A Minibinder for a Cyclobacteriaceae Acetyltransferase

The binder covers a surface of this Cyclobacteriaceae acetyltransferase formed by helices, their adjoining loops and the two ends of the chain. Tyrosines and leucines lie there among charged side chains. All structures and binding effects described here come from prediction, and none has been measured.

Target: MKICKLGKSHKKNEFDCGKRSLNDYLAKIAKQDVEKNVAVCYILEGEENKVIGYYTLSSGSIPKEEIPDNVSKKLPRYSDIPFAAIGRLAIDKNYQGKGLGGYLLVEAFTEILKVSEVLGIAGVFVDPIDNAAIKFYELYGFIKLNTSDRMFLPMATIRELLKD

Starting binder, 80 residues: QNIPFNFDESLYSPEEVAEMYRARRQALDEAKQARLFMKEFPPEVAADLYIRFLEELPPLADMTDEEIDEAFERALKRWR

Predicted structure:
């Protein structure tokens, strides 16, 4: 597979998705998060160690009361529900508009499905950076929590999206 | 297969819902084809060939699965 974990050889300082915060995260912060075991950073690698895109994966939780009633009523009575978190997902601007964001997201779902076999998680959540990101995630069935712009996708939906 | 959205479809017109399903089908088909290219070509060129593949076709949502598969097989013969 072409996706690999962030390494020293990756040209992370040349990556530009058009959002300063996402550029700076990869260039300046991702290595530290990985070293501290608070995230894993996956790279869509191009030629000569170019970073075409990246996403991060972490664990997290959502307070049950923040989950919409139609989903939360099917969940156990825990105060916090465990989830995977996609912390960031970005494509270099020279590769945008060609469906590679969706490719990365589907690859992230594949990893999350593997995680669900060894850790209890109810799905995945994201924190969209802007309206374009909200629309992107809505396309895959993500919905907002009751109290914020955070969005989530149930594990059952992830399984259905990965069925061919 | 049309996977239902996790939102209240009654908040949208039938035309809006249909376009949402079409857009999702397009995105999922694109992701599937990108994955096939990443498997079949060296990492250094796979993304560029995938992008060229899409540029030469109508929207994938307008194609049958057979038409998409045939297009991919032609791309393999041409670029491998």

The starting binder meets the target mainly through its first two helices and serves as the initial working design. Every edit is to a binder residue.

(1) The mutant E44→K, D48→I, I51→Y is set against the working design, and its predicted binding is far inferior. Before the edits, loop residue E44 packs on target E47, while in helix 2, D48 grazes target Y95 and I51 rests on target Y95 and K98. Lysine might complement E47, but tyrosine may be too bulky to replace I51. No reliable pose emerges to test either idea.

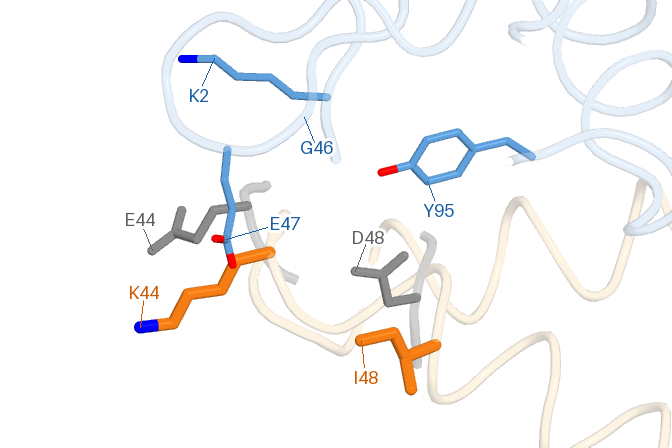
E44→K and D48→I near target K2, E47 and Y95, with old side chains gray, new ones orange and target residues blue. The close-ups each come from a single predicted structure, whose polar contacts are dashed; the text counts only contacts that most of the models share.

(2) With M20→G and A27→F, the binder is predicted to associate much less readily. Both sit in helix 1, M20 brushing target L139 and A27 lying against target Y140. Glycine tends to loosen a helix, and phenylalanine needs far more room than alanine. Either could explain why the mutant cannot be placed with confidence.

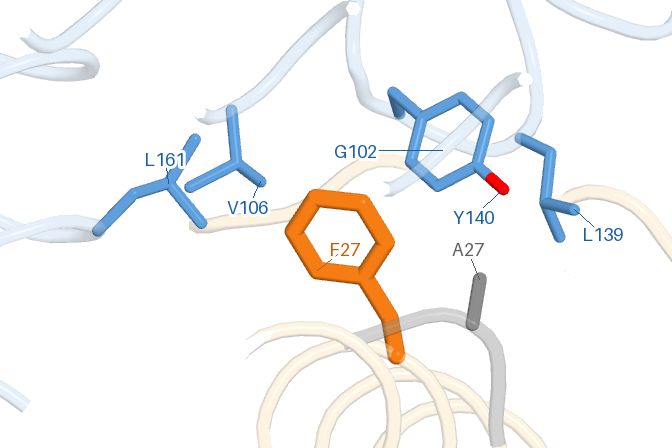
A27→F with target V106, L139, Y140 and L161.

(3) The helix 1 pair R24→Y and R35→Y greatly impairs modelled binding. R24 packs on target L139, and R35 combines packing on target Y103 with a salt bridge to target E107. Tyrosine has neither arginine's flexibility nor its charge, so that bridge cannot survive, though the uncertain pose leaves each edit's share unknown.

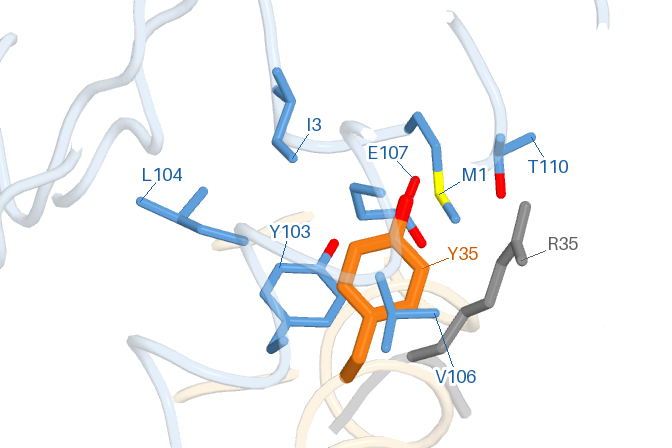
R35→Y laid onto the earlier design's pose, near target Y103, V106 and E107.

(4) For F7→D, E30→L and A34→K, predicted affinity worsens sharply, and no dependable pose remains. In the working design, loop residue F7 skims target I143, and helix 1 sets E30 against target G99 and A34 against target Y103. Lysine may crowd that tyrosine, or aspartate may remove hydrophobic support from the binder's loop.

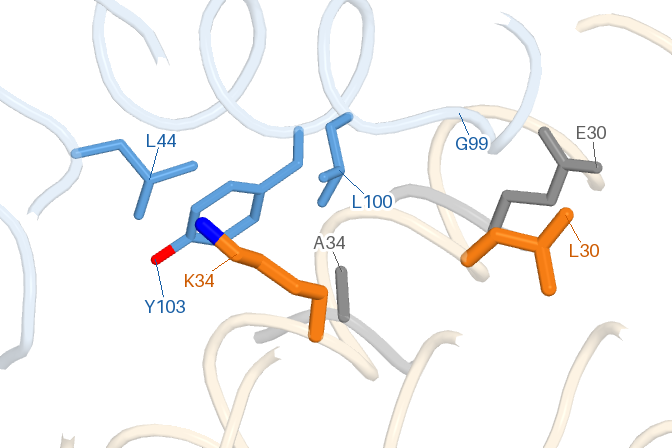
A34→K and E30→L laid onto the earlier design's pose, near target G99, L100 and Y103.

(5) Compared with the working design, R35→I with Y50→Q has inferior predicted binding. Isoleucine gives up the helix 1 salt bridge to target E107. In helix 2, Y50 hydrogen-bonds to the backbone of target K98 and packs on target L100, a double role that the shorter, nonaromatic glutamine may fill poorly. The new contacts cannot be established.

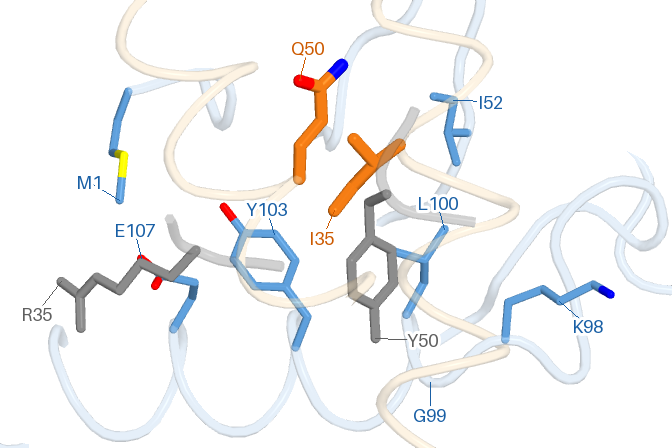
R35→I and Y50→Q laid onto the earlier design's pose, near target K98, L100, Y103 and E107.

(6) The mutant carrying A23→T and A47→E is expected to associate less readily. A23, in helix 1, lies just within reach of target L139, and A47, in helix 2, lightly touches target K2, I52 and L100. Branched threonine is a poorer helix former, and glutamate brings charge toward hydrophobic side chains. Without a trustworthy pose, both explanations are tentative.

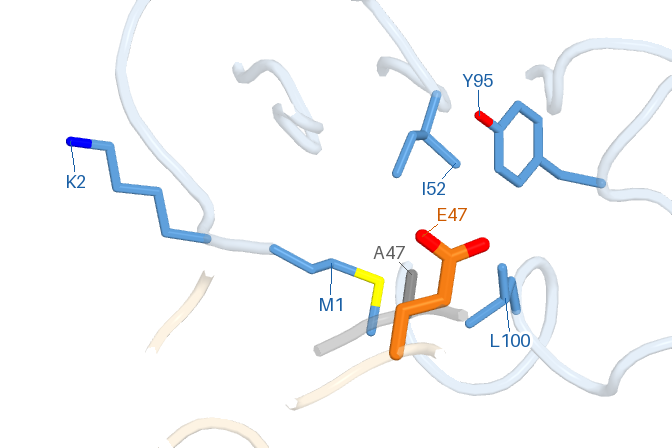
A47→E with target K2, I52 and L100.

(7) Together, L28→V, E44→H and L54→E severely impair predicted binding and leave the pose unresolved. L28 in helix 1 packs on target Y140 and L161, loop residue E44 on target E47, and L54 in helix 2 on target K98. Valine shortens one hydrophobic contact and glutamate makes another polar, so lost packing is a plausible cause.

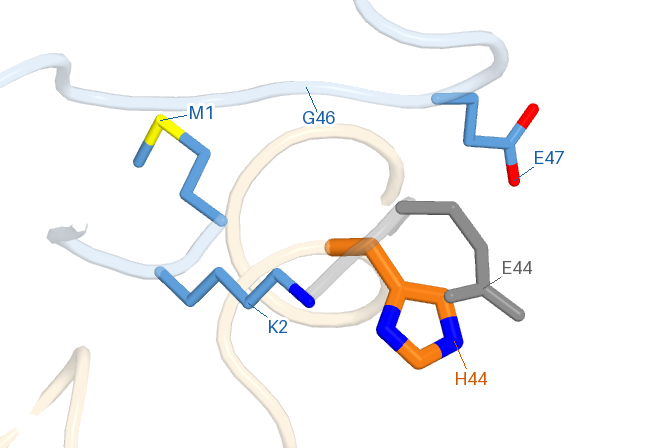
E44→H with target K2, G46 and E47.

(8) After R24→F and A46→Q, modelled affinity falls steeply. R24 lies on target L139, and A46 in helix 2 has only a marginal contact with target K2. As in mutant 3, a ring at position 24 accompanies the loss of a convincing pose. The site may prefer a flexible chain, but neither mutant isolates it.

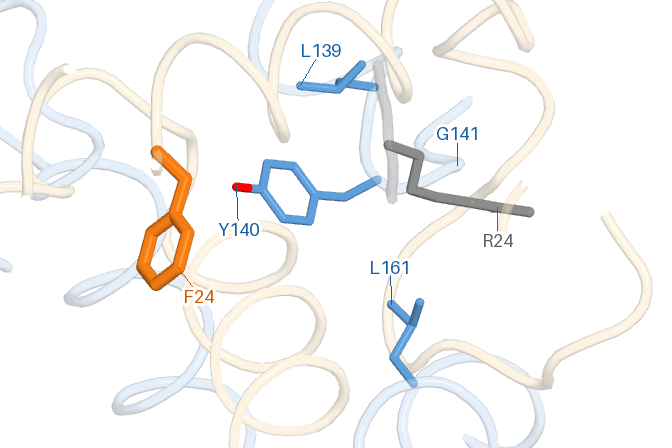
R24→F laid onto the earlier design's pose, near target L139, Y140 and L161.

(9) Set against the working design, A34→L, A46→L and Y50→F prove far inferior in predicted binding. The leucines enlarge small residues facing target Y103 and K2, respectively. Phenylalanine keeps the ring of Y50 but lacks the hydroxyl for bonding to the backbone of target K98. Crowding or that missing bond may be responsible, although no pose is secure enough to tell.

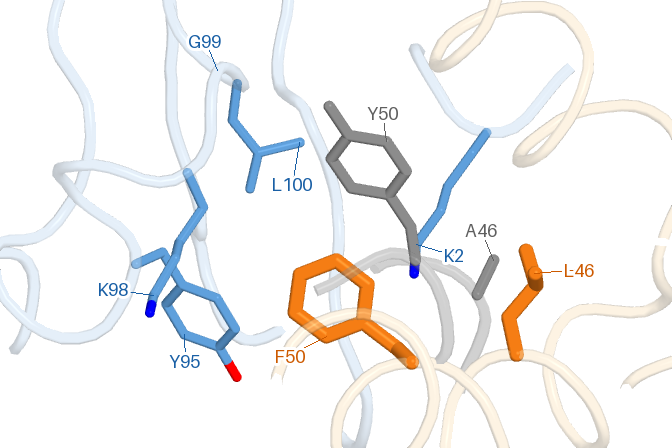
Y50→F and A46→L laid onto the earlier design's pose, near target K2, K98 and L100.

(10) With M20→Y and E70→A, the binder is predicted to associate more readily, and both edits enter the working design. Where M20 only brushes target L139, tyrosine packs on it and hydrogen-bonds to the backbone of target E138. Position 70, in helix 3, makes no lasting target contact in either form, so Y20 is the likelier source of the gain. Elsewhere, binder D48 settles onto target Y95, while binder I3, K32 and P43 lose, respectively, packing on target E160, a salt bridge to D164 and a hydrogen bond to K2.

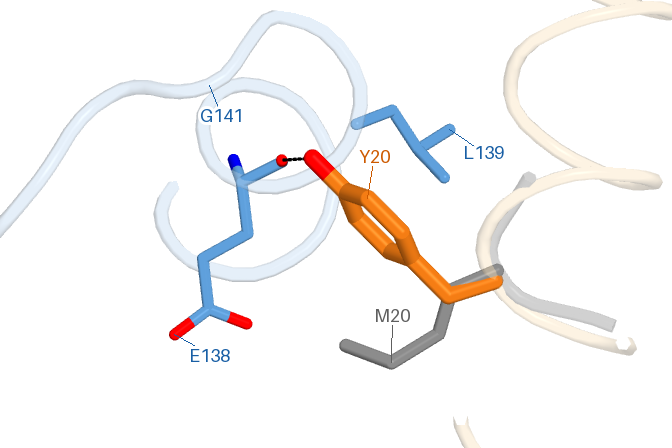
M20→Y with target E138, L139 and G141.

(11) The combination Y20→N and A27→Y greatly weakens predicted binding, and its pose is indeterminate. Asparagine is probably too short to reproduce the contacts of Y20 with target E138 and L139. A27 now only grazes target Y140, yet may still have little room for a ring. As in mutant 2, both positions change together, so their effects remain entangled.

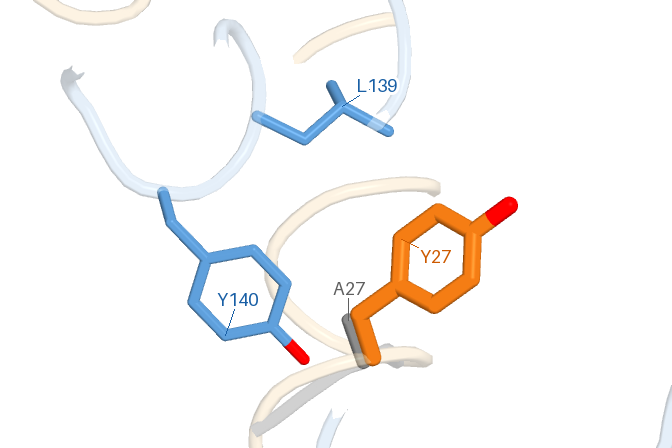
A27→Y with target L139 and Y140.

(12) For L28→H, E30→Y and M38→F, all in helix 1, computed affinity worsens. H28 retains the packing on target Y140, Y30 adds target K98 to the contact with G99, and F38 adds target K2 to those with L44 and Y103. Binder A27 gains packing and a hydrogen bond at target Y140, and binder V45 reaches target E47, while binder D48 leaves target Y95. These mostly enlarged contacts do not explain the decline, though polar histidine may suit Y140 less well than leucine does.

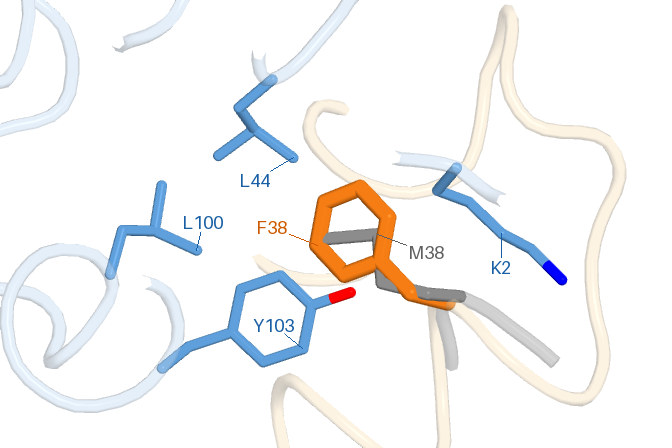
M38→F with target K2, L44 and Y103.

(13) The N2→D, R24→K mutant is compared with the working design, and its modelled binding is inferior. Loop position 2 has no persistent target contact before or after. Lysine keeps the charge of R24, but its packing on target L139 dwindles to a touch. Considered with the aromatic replacements, this suggests that arginine's reach and shape matter, although the added aspartate may contribute.

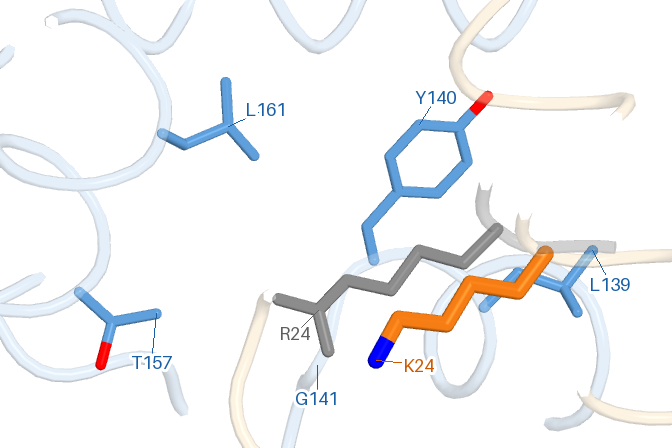
R24→K with target L139, Y140 and L161.

(14) With P43→Y and E44→Y, the binder is predicted to associate about as readily as the working design, which is retained. In this loop, Y43 trades proline's contact with target K2 for packing on target M1 and E45. Y44 loses the packing and backbone hydrogen bond to target E47, and merely skims G46 and E47. The gains and losses may cancel.

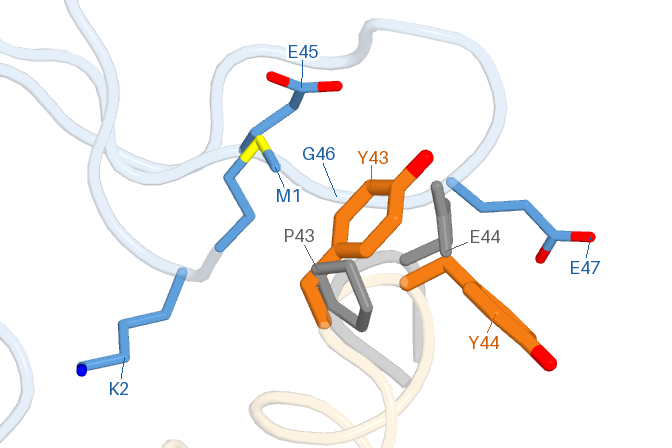
P43→Y and E44→Y with target M1, K2, E45 and E47.

(15) Introducing A23→E, M38→K and D48→E greatly improves predicted binding, and all three are carried forward. In helix 1, E23 turns a faint contact with target L139 into packing and forms a salt bridge with target K135. K38 gives up methionine's contact with target L44 but still packs on Y103, hydrogen-bonds to its backbone and forms a salt bridge with E107. In helix 2, D48 packs on and hydrogen-bonds to target Y95 but sits near the like-charged target E47, whereas E48 only grazes target M1. Better charge pairing probably helps, though no edit is isolated and the pose shifts. Binder N2 and I3 gain packing on target E160, and I3 on T157. Binder Y20 loses its bond to the backbone of target E138, and binder E30 and R35 no longer pack on target G99 and Y103.

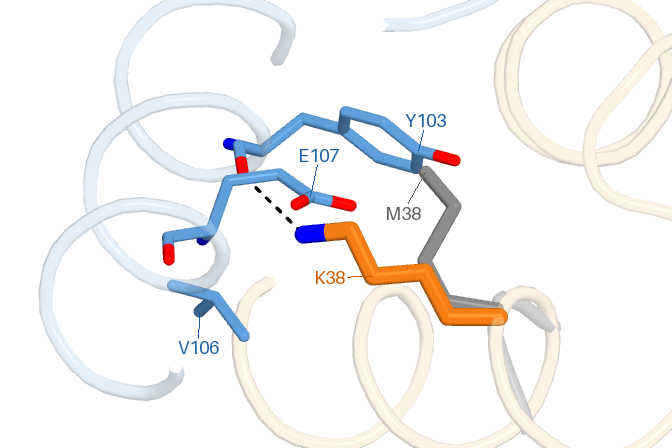
M38→K near target Y103, V106 and E107, with the old binder laid onto the new pose.

Mutant 15 is the best design overall, carrying M20→Y, A23→E, M38→K, D48→E and E70→A. It is predicted to bind far better than the starting binder, with a confidently modelled interface.

Final binder: QNIPFNFDESLYSPEEVAEYYRERRQALDEAKQARLFKKEFPPEVAAELYIRFLEELPPLADMTDEEIDAAFERALKRWR

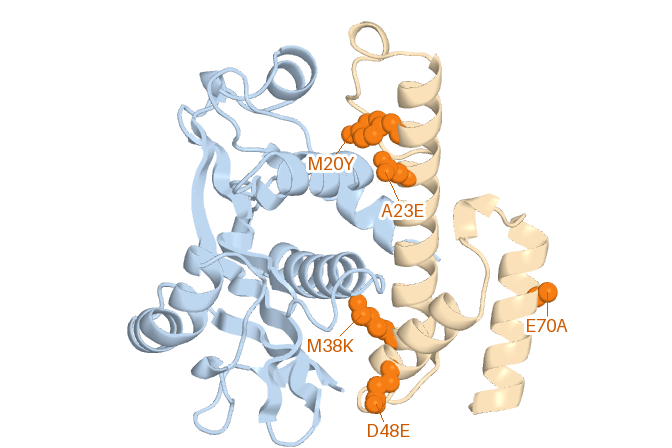
The whole final complex, with the target pale blue, the binder pale orange and side chains that differ from the start as orange spheres.

Against this target, the predictions favor close packing bordered by complementary charges. Helix 1 carries much of the interface. It suits a tyrosine at 20, which in the final pose packs on target K135 and hydrogen-bonds to E138, along with an acid at 23 for target K135 and a lysine at 38 for target E107. Binder R24, A27 and L28 cover target L139 and Y140, A34 lies on target Y103, and R35 and K39 pair with target D164. In helix 2, binder A47 and Y50 also meet target Y103, I51 packs on target M1, K98 and L100, and E55 pairs with K98. The binder's opening loop covers target I143, T157, E160 and L161.

The predictions disfavor mutants that enlarge A27, A34 or A47, replace R24, L28 or Y50, remove the charge at 35, or place an acid such as D48 close to target E47. Loop positions 43 and 44 appear more tolerant, at least of a pair of tyrosines. Because every mutant combines edits, these preferences at single positions remain inferences.